Biochemist: Our target is a UTRA domain-containing protein from unclassified Streptomyces, and the binder is a 117-residue nanobody. I'll number both chains sequentially along the sequences here, not by an antibody scheme.

Target sequence: MAERLAIEPGSAVMKTEYVFLADGQPIQSSVSYEPLDLTEGAEIELPEEGRYTNTGVITRMDAIDVHITRVSEEVTIRPPRAAESDLLQIEPGVHVFHIRRTFSTDERPVETADIIIPGDRYSLTYEFRVTDEDDPATV

Starting nanobody: QVQLQESGGGLVQAGGSLRLSCKASGIILDFNFVTWYRQAPGKERELVALILISGISLTVDSVKGRFTISRDNVQNTVYLEMNNLKPEDTAVYYCNAGLGGGGHEYWGQGTQVTVSS

Computed backbone of the complex, before any changes:
Amino acid sequence: MAERLAIEPGSAVMKTEYVFLADGQPIQSSVSYEPLDLTEGAEIELPEEGRYTNTGVITRMDAIDVHITRVSEEVTIRPPRAAESDLLQIEPGVHVFHIRRTFSTDERPVETADIIIPGDRYSLTYEFRVTDEDDPATV
Amino acid sequence: QVQLQESGGGLVQAGGSLRLSCKASGIILDFNFVTWYRQAPGKERELVALILISGISLTVDSVKGRFTISRDNVQNTVYLEMNNLKPEDTAVYYCNAGLGGGGHEYWGQGTQVTVSS
Repeated sequence: MAERLAIEPGSAVMKTEYVFLADGQPIQSSVSYEPLDLTEGAEIELPEEGRYTNTGVITRMDAIDVHITRVSEEVTIRPPRAAESDLLQIEPGVHVFHIRRTFSTDERPVETADIIIPGDRYSLTYEFRVTDEDDPATV
Repeated sequence: QVQLQESGGGLVQAGGSLRLSCKASGIILDFNFVTWYRQAPGKERELVALILISGISLTVDSVKGRFTISRDNVQNTVYLEMNNLKPEDTAVYYCNAGLGGGGHEYWGQGTQVTVSS
């Protein structure tokens, strides 16, 4: 976590764990980490308390003039860990999408998350409109 | 409070197209992803597609090549472009989203899509 947040090892972070349900079935888990040096003493320090409890990271950080300008997502496909299988009720042989998401200002990372999605129901799809670059010889 | 509102449903002939919208109150980038589900009469709600913050989209095989999910971060809206519609696509379509750092999920009210043969 310290490396992903560009902070010293052992620095204090707020760790928040969630499981999302659709019709009572677990569809995703999320573990979020926020450096306490940004939020300590502010109303938003505890994500589940205060007037911003039903808002996301971007909105909470904006409330203290921390303006997120960049997001990165790293998607990995791997077997689930035992705890992930138990939490998400994943059948044997099913892989997961592991998404490492980081929100940053222009200066620093301000939140990073590990998001786990069972992968047995999805195809990854990319569609692009091919325009002026699809045949340079005819431009 | 976070709210999601679907629109764009209706009655369409087989082979036709519709564009569904899911408009979020607040900032759409606060969600880990936005997902479209559908529920046909007498059936369980099923997954259709999702889109990540980065714009990476995932679709199920039954709609692959016919449906495209996209997002507009300025309008705080996620779209489902549905082409070459079939009677079996008839359902109520719902959008769902989970907050990025929060564990709360949100559902819209649904929009009816009816595809006549």

How does the starting design sit?

Structural biologist: All three CDR loops take part, with some framework help. In CDR1, the binder's D30 hydrogen-bonds around the target's G56, I58 and T59, while N32 reaches the target's R101. In CDR2, L52, I53 and L58 lie against a largely greasy strand surface that includes I99, V71, F103 and F97, and S54 hydrogen-bonds to E73. In CDR3, L99 rests on T55, G101 uses its backbone to hydrogen-bond to Y18, and E105 lies against F20. Both the structures and the binding outcomes we'll discuss are computed estimates; no experiment has tested them.

Biochemist: Start in CDR3, with L to I at position 99. Does it render the binder less effective at binding the target?

Structural biologist: Yes, less effective, by prediction, so the starting design remains the incumbent. The old leucine touches the target's T55; the isoleucine touches T55 and G56. Elsewhere, N32 loses its contact with I115. Both side chains are greasy and similar in size, so the local contacts don't explain the drop.

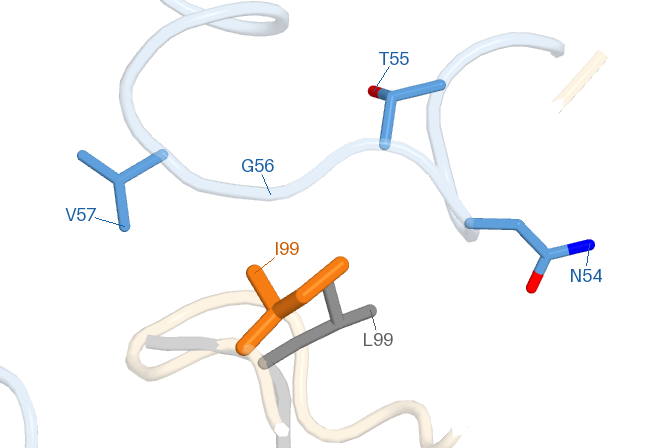
Old side chain in gray, new one in orange and target residues in blue: L to I at position 99, near the target's N54, T55, G56 and V57. Only one of the repeated predictions is pictured each time, with dashes for its possible hydrogen bonds; the text goes by what most predictions agree on, which may be fewer bonds.

Biochemist: Next, CDR1: F to P at position 33. Should I expect it to boost binding?

Structural biologist: No, expect a steep decline; the prediction is far worse and the incumbent stays. The phenylalanine lies against the target's Q28 and I117. With proline, the model no longer settles on a reliable placement, so there are no new contacts to interpret. Proline lacks the aromatic ring and restricts the backbone, which may be why.

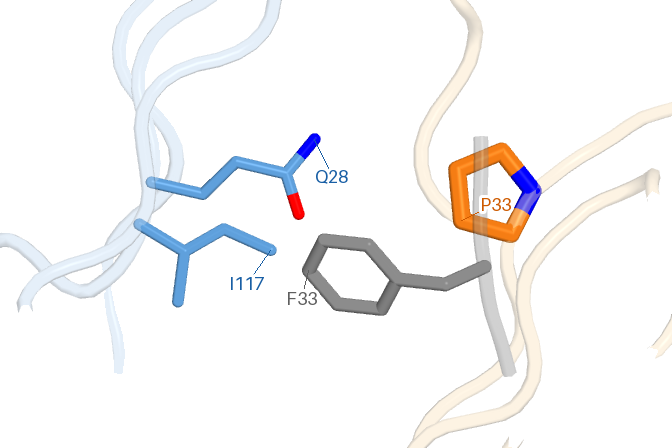
F to P at position 33, with the target's Q28 and I117.

Biochemist: Now a double mutant: N to D at position 32 in CDR1, and E to Q at position 105 in CDR3. Predict the outcome on complex formation with the target.

Structural biologist: Complex formation is predicted to be favoured, and this mutant becomes the incumbent. N32 hydrogen-bonds to the target's R101; D32 forms a salt bridge with it. Q105 keeps the contact with F20 and adds a side-chain hydrogen bond to the backbone of L21. An acid opposite an arginine is a sound charge match, but the mutations came together, so neither can claim the gain. There are losses too, including H104's hydrogen bond to E48.

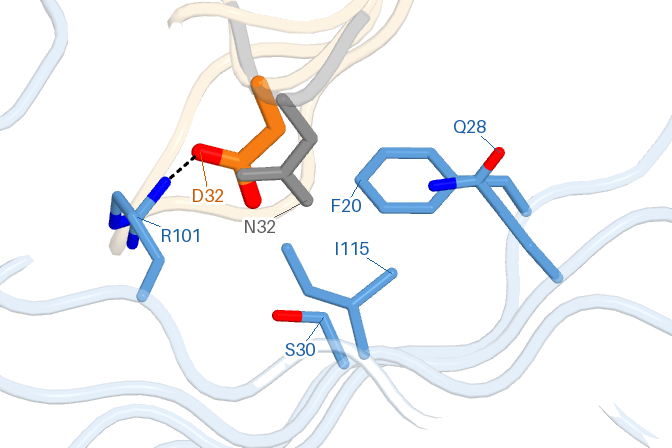
N to D at position 32, with the target's F20, Q28, S30, R101 and I115.

Biochemist: Both mutations carry forward, then. On that background, take G to D at position 98 and Y to F at position 106, both in CDR3. Summarise the binding consequence.

Structural biologist: Strongly reduced binding, as modelled, so the incumbent holds. G98 has only a marginal contact with the target's F20, and D98 has no steady one. Y106 hydrogen-bonds to N54; F106 still touches N54 but, having no hydroxyl, can't make that bond. The whole pose also shifts, and R45 loses its salt bridge with D23. The lost hydroxyl probably hurts, but the two mutations can't be separated.

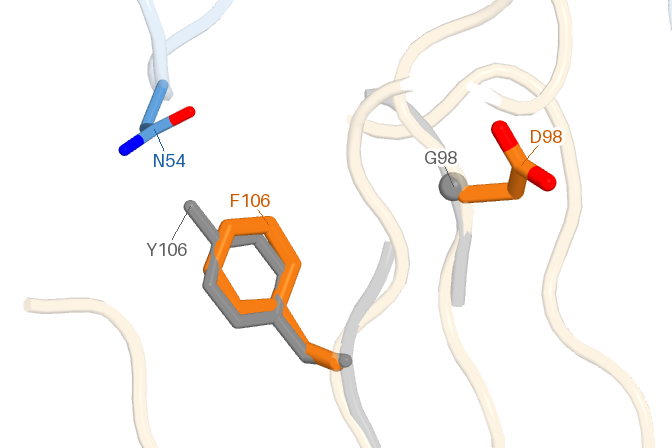
Y to F at position 106 and G to D at position 98, the old binder laid onto the new pose, with the target's N54.

Biochemist: Another pair: D to T at position 30 in CDR1, and G to N at position 103 in CDR3. Does this render the binder less effective?

Structural biologist: Yes, much less effective in the predictions, and the incumbent stays. D30's side chain hydrogen-bonds to T59 and to the backbone of G56, I58 and T59. T30 keeps none of those bonds, only a contact with I58. Meanwhile N103 gains contact with Y18 and a hydrogen bond to E48. Those gains evidently don't compensate, perhaps because threonine lacks aspartate's charge, though the pair alone can't assign blame.

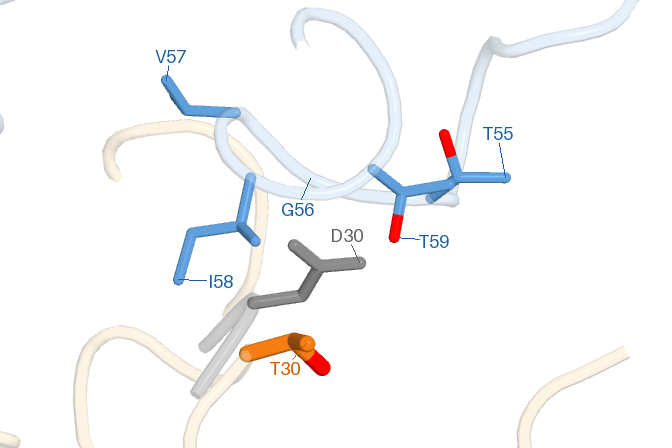
D to T at position 30, with the target's T55, G56, V57, I58 and T59.

Biochemist: What about T to L at position 59, at the end of CDR2, with G to Y at position 102 in CDR3? Should I expect a boost?

Structural biologist: No, expect a decline; the incumbent is predicted to bind better. L59 keeps the backbone-to-backbone hydrogen bond with the target's S123 and adds contact with T125. At 102, the glycine's backbone hydrogen bond to Y18 disappears, and the tyrosine lies against P47 and E48 instead. Tyrosine's bulk may be what disturbs that backbone contact, but the mutations were made together.

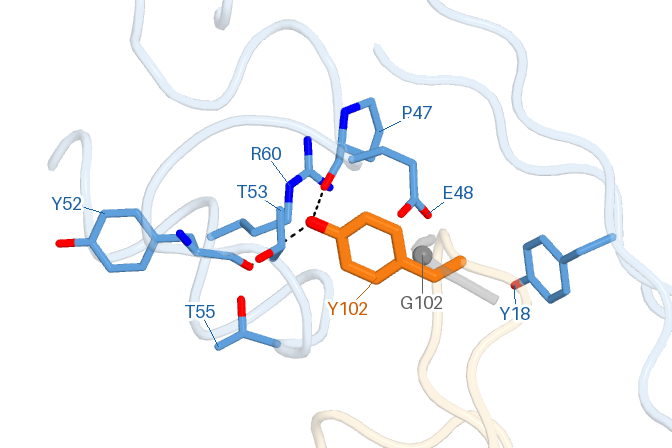
G to Y at position 102, with the target's P47 and E48 among the residues drawn.

Biochemist: Back to position 30, this time D to N alone. Predict the outcome on complex formation.

Structural biologist: Complex formation is predicted to be strongly disfavoured, and the incumbent stays. Asparagine still hydrogen-bonds to T59 and to the backbone of T55, V57, I58 and T59, so local bonding isn't the obvious problem. The pose shifts, though, and D32 loses its salt bridge with R101. Losing that charge pairing probably contributes.

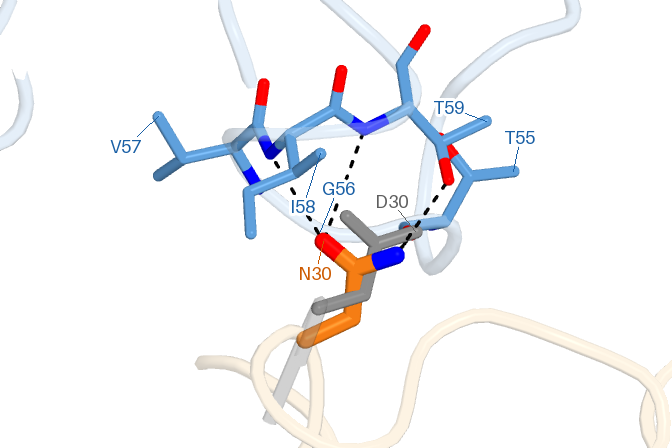
D to N at position 30, with the target's T55, G56, V57, I58 and T59.

Biochemist: In CDR2, L to V at position 50. What is the binding consequence?

Structural biologist: Reduced binding, by prediction; no change of incumbent. Both the leucine and the valine touch the target's Y122, and the mutant even gains contacts from L52 to E73 and V60 to Y122. Valine is smaller and may fill the space less well, but the contact list doesn't show a clear cause.

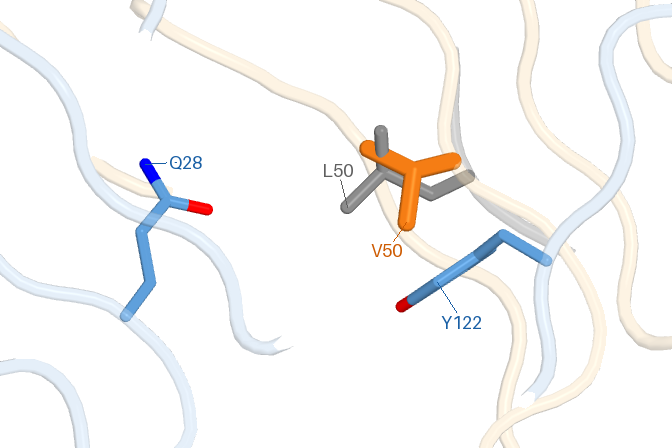
L to V at position 50, with the target's Q28 and Y122.

Biochemist: We saw D to T at position 30 alongside a change at 103. What does it do alone? Is the binder less effective?

Structural biologist: Yes, less effective, the model suggests, and the incumbent stays. Again T30 loses every hydrogen bond D30 makes and keeps only a contact with I58. Y106 also loses its hydrogen bond to N54. This isolates the threonine as harmful. The earlier pair fell further against the same incumbent, so asparagine at 103 probably added to the damage.

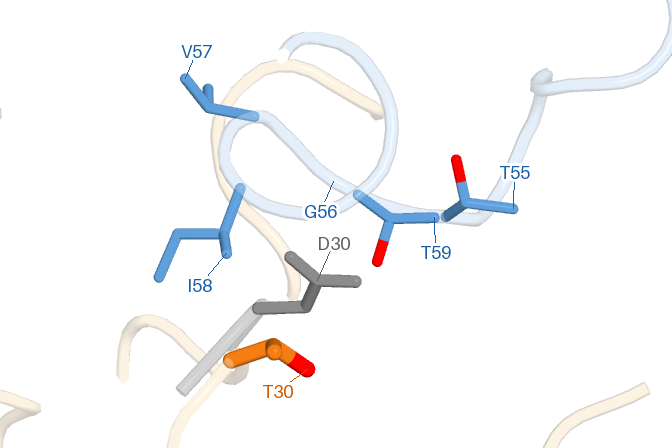
D to T at position 30 alone, with the target's T55, G56, V57, I58 and T59.

Biochemist: Now F to L at position 33 in CDR1 with G to I at position 55 in CDR2. Should I expect a boost?

Structural biologist: No, a decline is expected, and the incumbent remains. In the incumbent, F33 lies against the target's F20 and Q28; L33 touches I27 instead. Position 55 has no steady target contact before or after. Q105 and W107 also lose their contacts with F20 and A22. Leucine has no aromatic ring to offer F20, a plausible factor, though the isoleucine could matter indirectly.

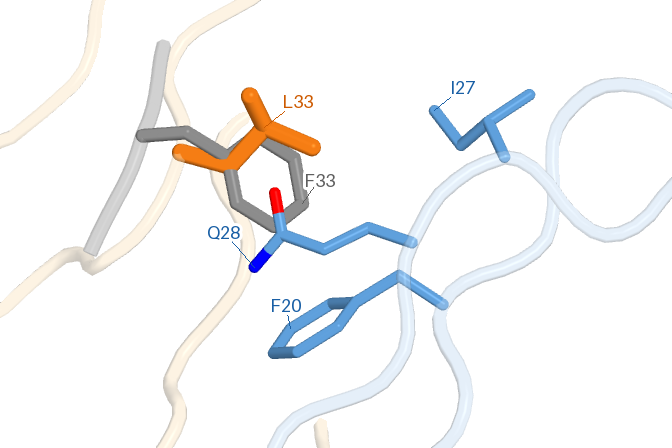
F to L at position 33, with the target's F20, I27 and Q28.

Biochemist: Take I to T at position 56 in CDR2 and L to Y at position 99 in CDR3. Predict the effect on the complex.

Structural biologist: Complex formation is predicted to be disfavoured, so the incumbent stays. Y99 looks good locally: it keeps N54 and T55, adds G56 and hydrogen-bonds to the backbone of N54. But T56 retains only a faint contact with L124, where the isoleucine also grazes E73 and V75, and G102 loses its backbone hydrogen bond to Y18. Threonine is more polar than isoleucine, a likely drawback on a greasy surface, but the pair hides each share.

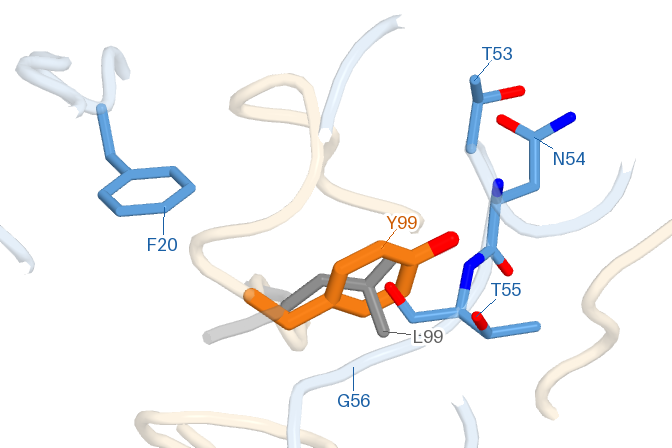
L to Y at position 99, with the target's F20, T53, N54, T55 and G56.

Biochemist: And I to D at position 53 in CDR2 with G to E at position 102 in CDR3?

Structural biologist: Strongly reduced binding, on the computed ranking; the incumbent holds. I53 lies against the target's V71, R101 and F103. D53 forms a salt bridge with R101 but gives up the greasy contacts and sits near E73, another acid. G102's backbone hydrogen bond to Y18 goes too, leaving E102 barely grazing V19. Repulsion from E73 probably hurts, though the second mutation may share the blame.

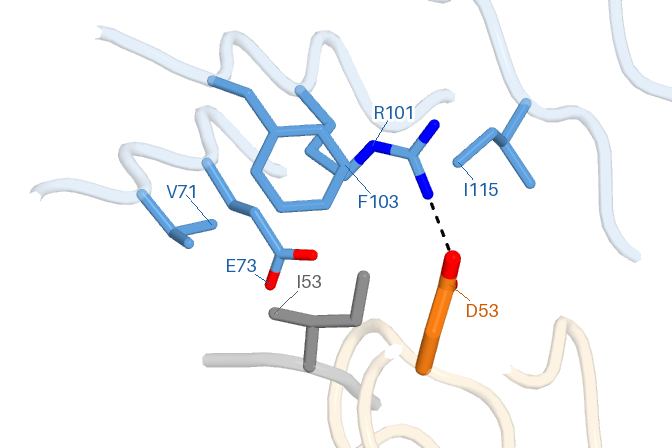
I to D at position 53, with the target's V71, E73, R101, F103 and I115.

Biochemist: Staying in CDR2, L to Y at position 52. Does it render the binder less effective?

Structural biologist: No, more effective, according to the prediction, and it becomes the new incumbent. L52 touches only the target's I99. Y52 keeps I99, adds contacts with Q28, I117 and Y122, and hydrogen-bonds to Q28. A large aromatic side chain with a hydroxyl suits this mix of greasy and polar neighbours. The pose shifts as well: D32 gains a hydrogen bond to Y18, while R45 loses its salt bridge with D23.

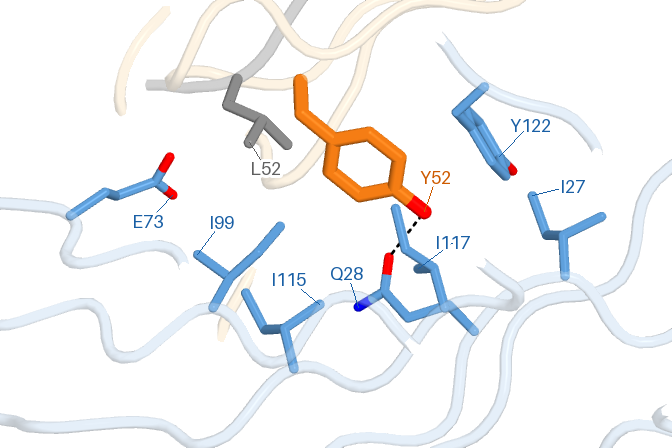
L to Y at position 52, with the target's I27, Q28, E73, I99, I115, I117 and Y122.

Biochemist: So Y52 joins D32 and Q105. On that background, try D to E at position 30 with G to A at position 98. Should I expect a boost?

Structural biologist: No, expect a decline; the incumbent stays. E30 retains the hydrogen bonds to T59 and to the backbone of V57, I58 and T59, and adds one to the backbone of G56. A98 makes a firmer contact with F20 than the glycine does. However, D32 loses its hydrogen bond to Y18, and L99 its contact with N54. Those losses may matter, but neither mutation can be singled out.

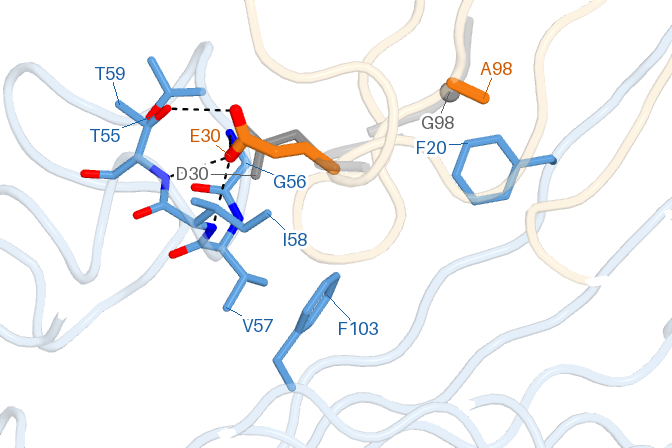
D to E at position 30 and G to A at position 98, with the target's F20, T55, G56, V57, I58, T59 and F103.

Biochemist: Then D to E at position 30 alone. What is the predicted outcome for the complex?

Structural biologist: Complex formation is predicted to be disfavoured, and the incumbent stays. So the glutamate is unfavourable without any help from 98. Yet it keeps the charge and all of the aspartate's contacts, even adding the G56 backbone bond. Its longer side chain may fit less comfortably, but the contacts don't explain the result.

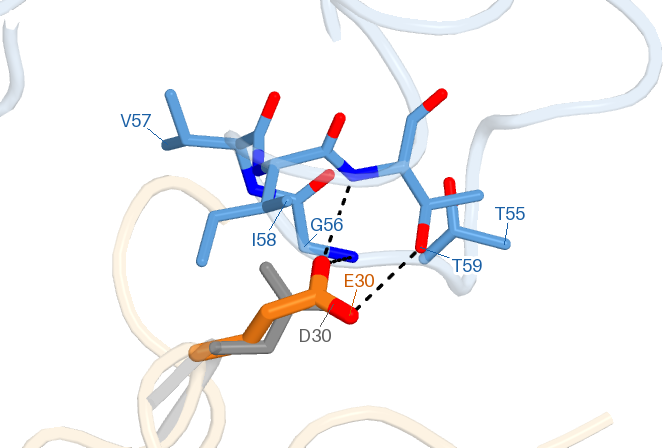
D to E at position 30 alone, with the target's T55, G56, V57, I58 and T59.

Biochemist: In CDR2, I to L at position 56. Summarise the consequence.

Structural biologist: Reduced binding, as predicted, with no change of incumbent. I56 now touches the target's V75, F97, I99, Y122 and L124. L56 keeps F97, Y122 and L124 but loses V75 and I99. The two side chains are equally greasy, so the difference is probably one of shape.

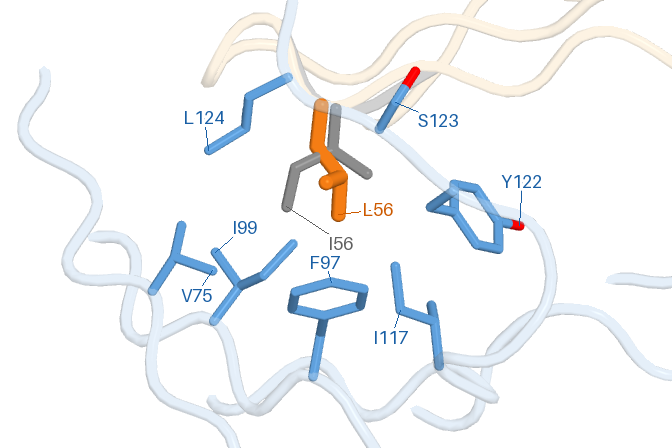
I to L at position 56, with the target's V75, F97, I99, I117, Y122, S123 and L124.

Biochemist: In CDR3, G to M at position 103. Is the binder less effective?

Structural biologist: Yes, far less effective by prediction, so the incumbent stays. M103 gains a proper contact with Y18, which the glycine only grazes. But D32 loses its hydrogen bonds to Y18 and Q28, and G101's backbone hydrogen bond moves from Y18 to F20. Methionine's bulk probably crowds this spot.

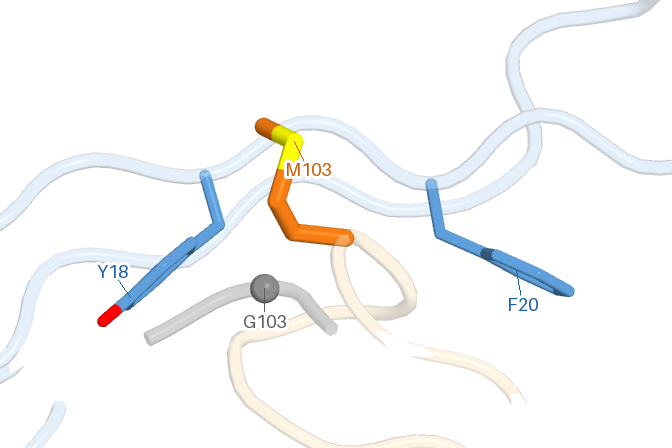
G to M at position 103, with the target's Y18 and F20.

Biochemist: One more pair: D to E at position 30 with S to A at position 57 in CDR2. Should I expect a boost?

Structural biologist: No, a decline is predicted, and the incumbent stands. E30 keeps its hydrogen bonds to T59 and to the backbone of G56 and T59, but loses those to V57 and I58. Position 57 swaps its backbone-to-backbone hydrogen bond from S123 to T125. The pose shifts, and D32 again loses its bonds to Y18 and Q28. Glutamate was already unfavourable alone; what alanine adds is unclear.

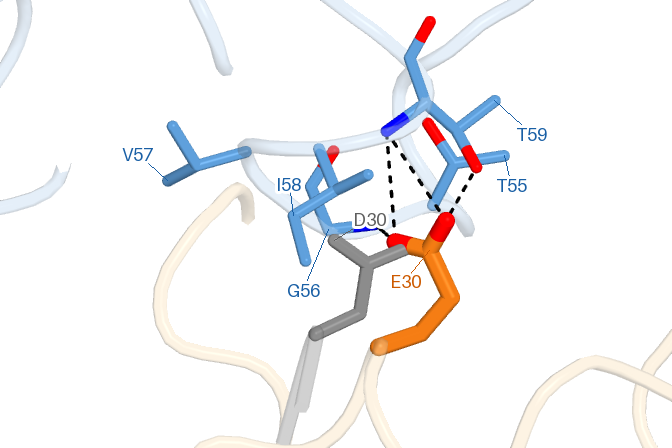
D to E at position 30, with the target's T55, G56, V57, I58 and T59.

Biochemist: Which design finishes as the overall best?

Structural biologist: The one carrying N to D at 32, E to Q at 105 and L to Y at 52. It is predicted to bind far better than the starting design, though confidence in its modelled interface is only moderate.

Final nanobody: QVQLQESGGGLVQAGGSLRLSCKASGIILDFDFVTWYRQAPGKERELVALIYISGISLTVDSVKGRFTISRDNVQNTVYLEMNNLKPEDTAVYYCNAGLGGGGHQYWGQGTQVTVSS

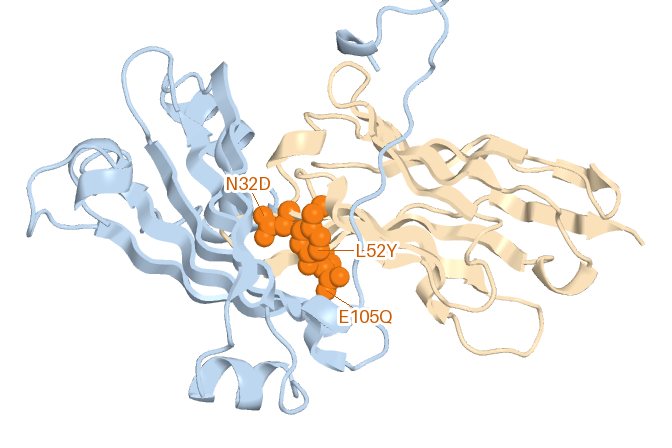
The whole final complex, with the target in pale blue, the binder in pale orange and the side chains that differ from the start as orange spheres.

Biochemist: So what does this target want from a binder?

Structural biologist: The predictions favor an acid at position 32 facing the target's R101, and a glutamine at 105 near F20 and L21, though those two were only tested together. They favor a tyrosine at 52, where it meets Q28, I99, I117 and Y122; that result stands on its own.

Keep aspartate at 30, beside the target's G56 to T59 stretch. Threonine, asparagine and glutamate each fare worse alone, so neither similar hydrogen bonding nor the same charge is enough.

Keep the greasy CDR2 residues: leucine at 50 and isoleucine at 56, where even close relatives fall short. Isoleucine at 53 also looks worth keeping, since an acid there faces E73, but that test included a second change. In CDR1, keep phenylalanine at 33: proline alone is strongly unfavourable, and leucine did poorly in a pair.

In CDR3, leucine at 99 is the safer choice: isoleucine does worse alone, and tyrosine was tried only in a losing pair. Keep tyrosine at 106 for its bond to N54, with the caution that its loss was tested alongside another change. Avoid bulk at glycine 103, where methionine alone is very costly. Leave glycines 98 and 102 alone too, though the evidence there comes only from pairs.

Biochemist: And the broader lesson?

Structural biologist: An added contact is not automatically a gain. Several losing mutants pick up new contacts while disturbing bonds elsewhere, so judge the whole interface, and treat all of this as prediction until someone measures binding.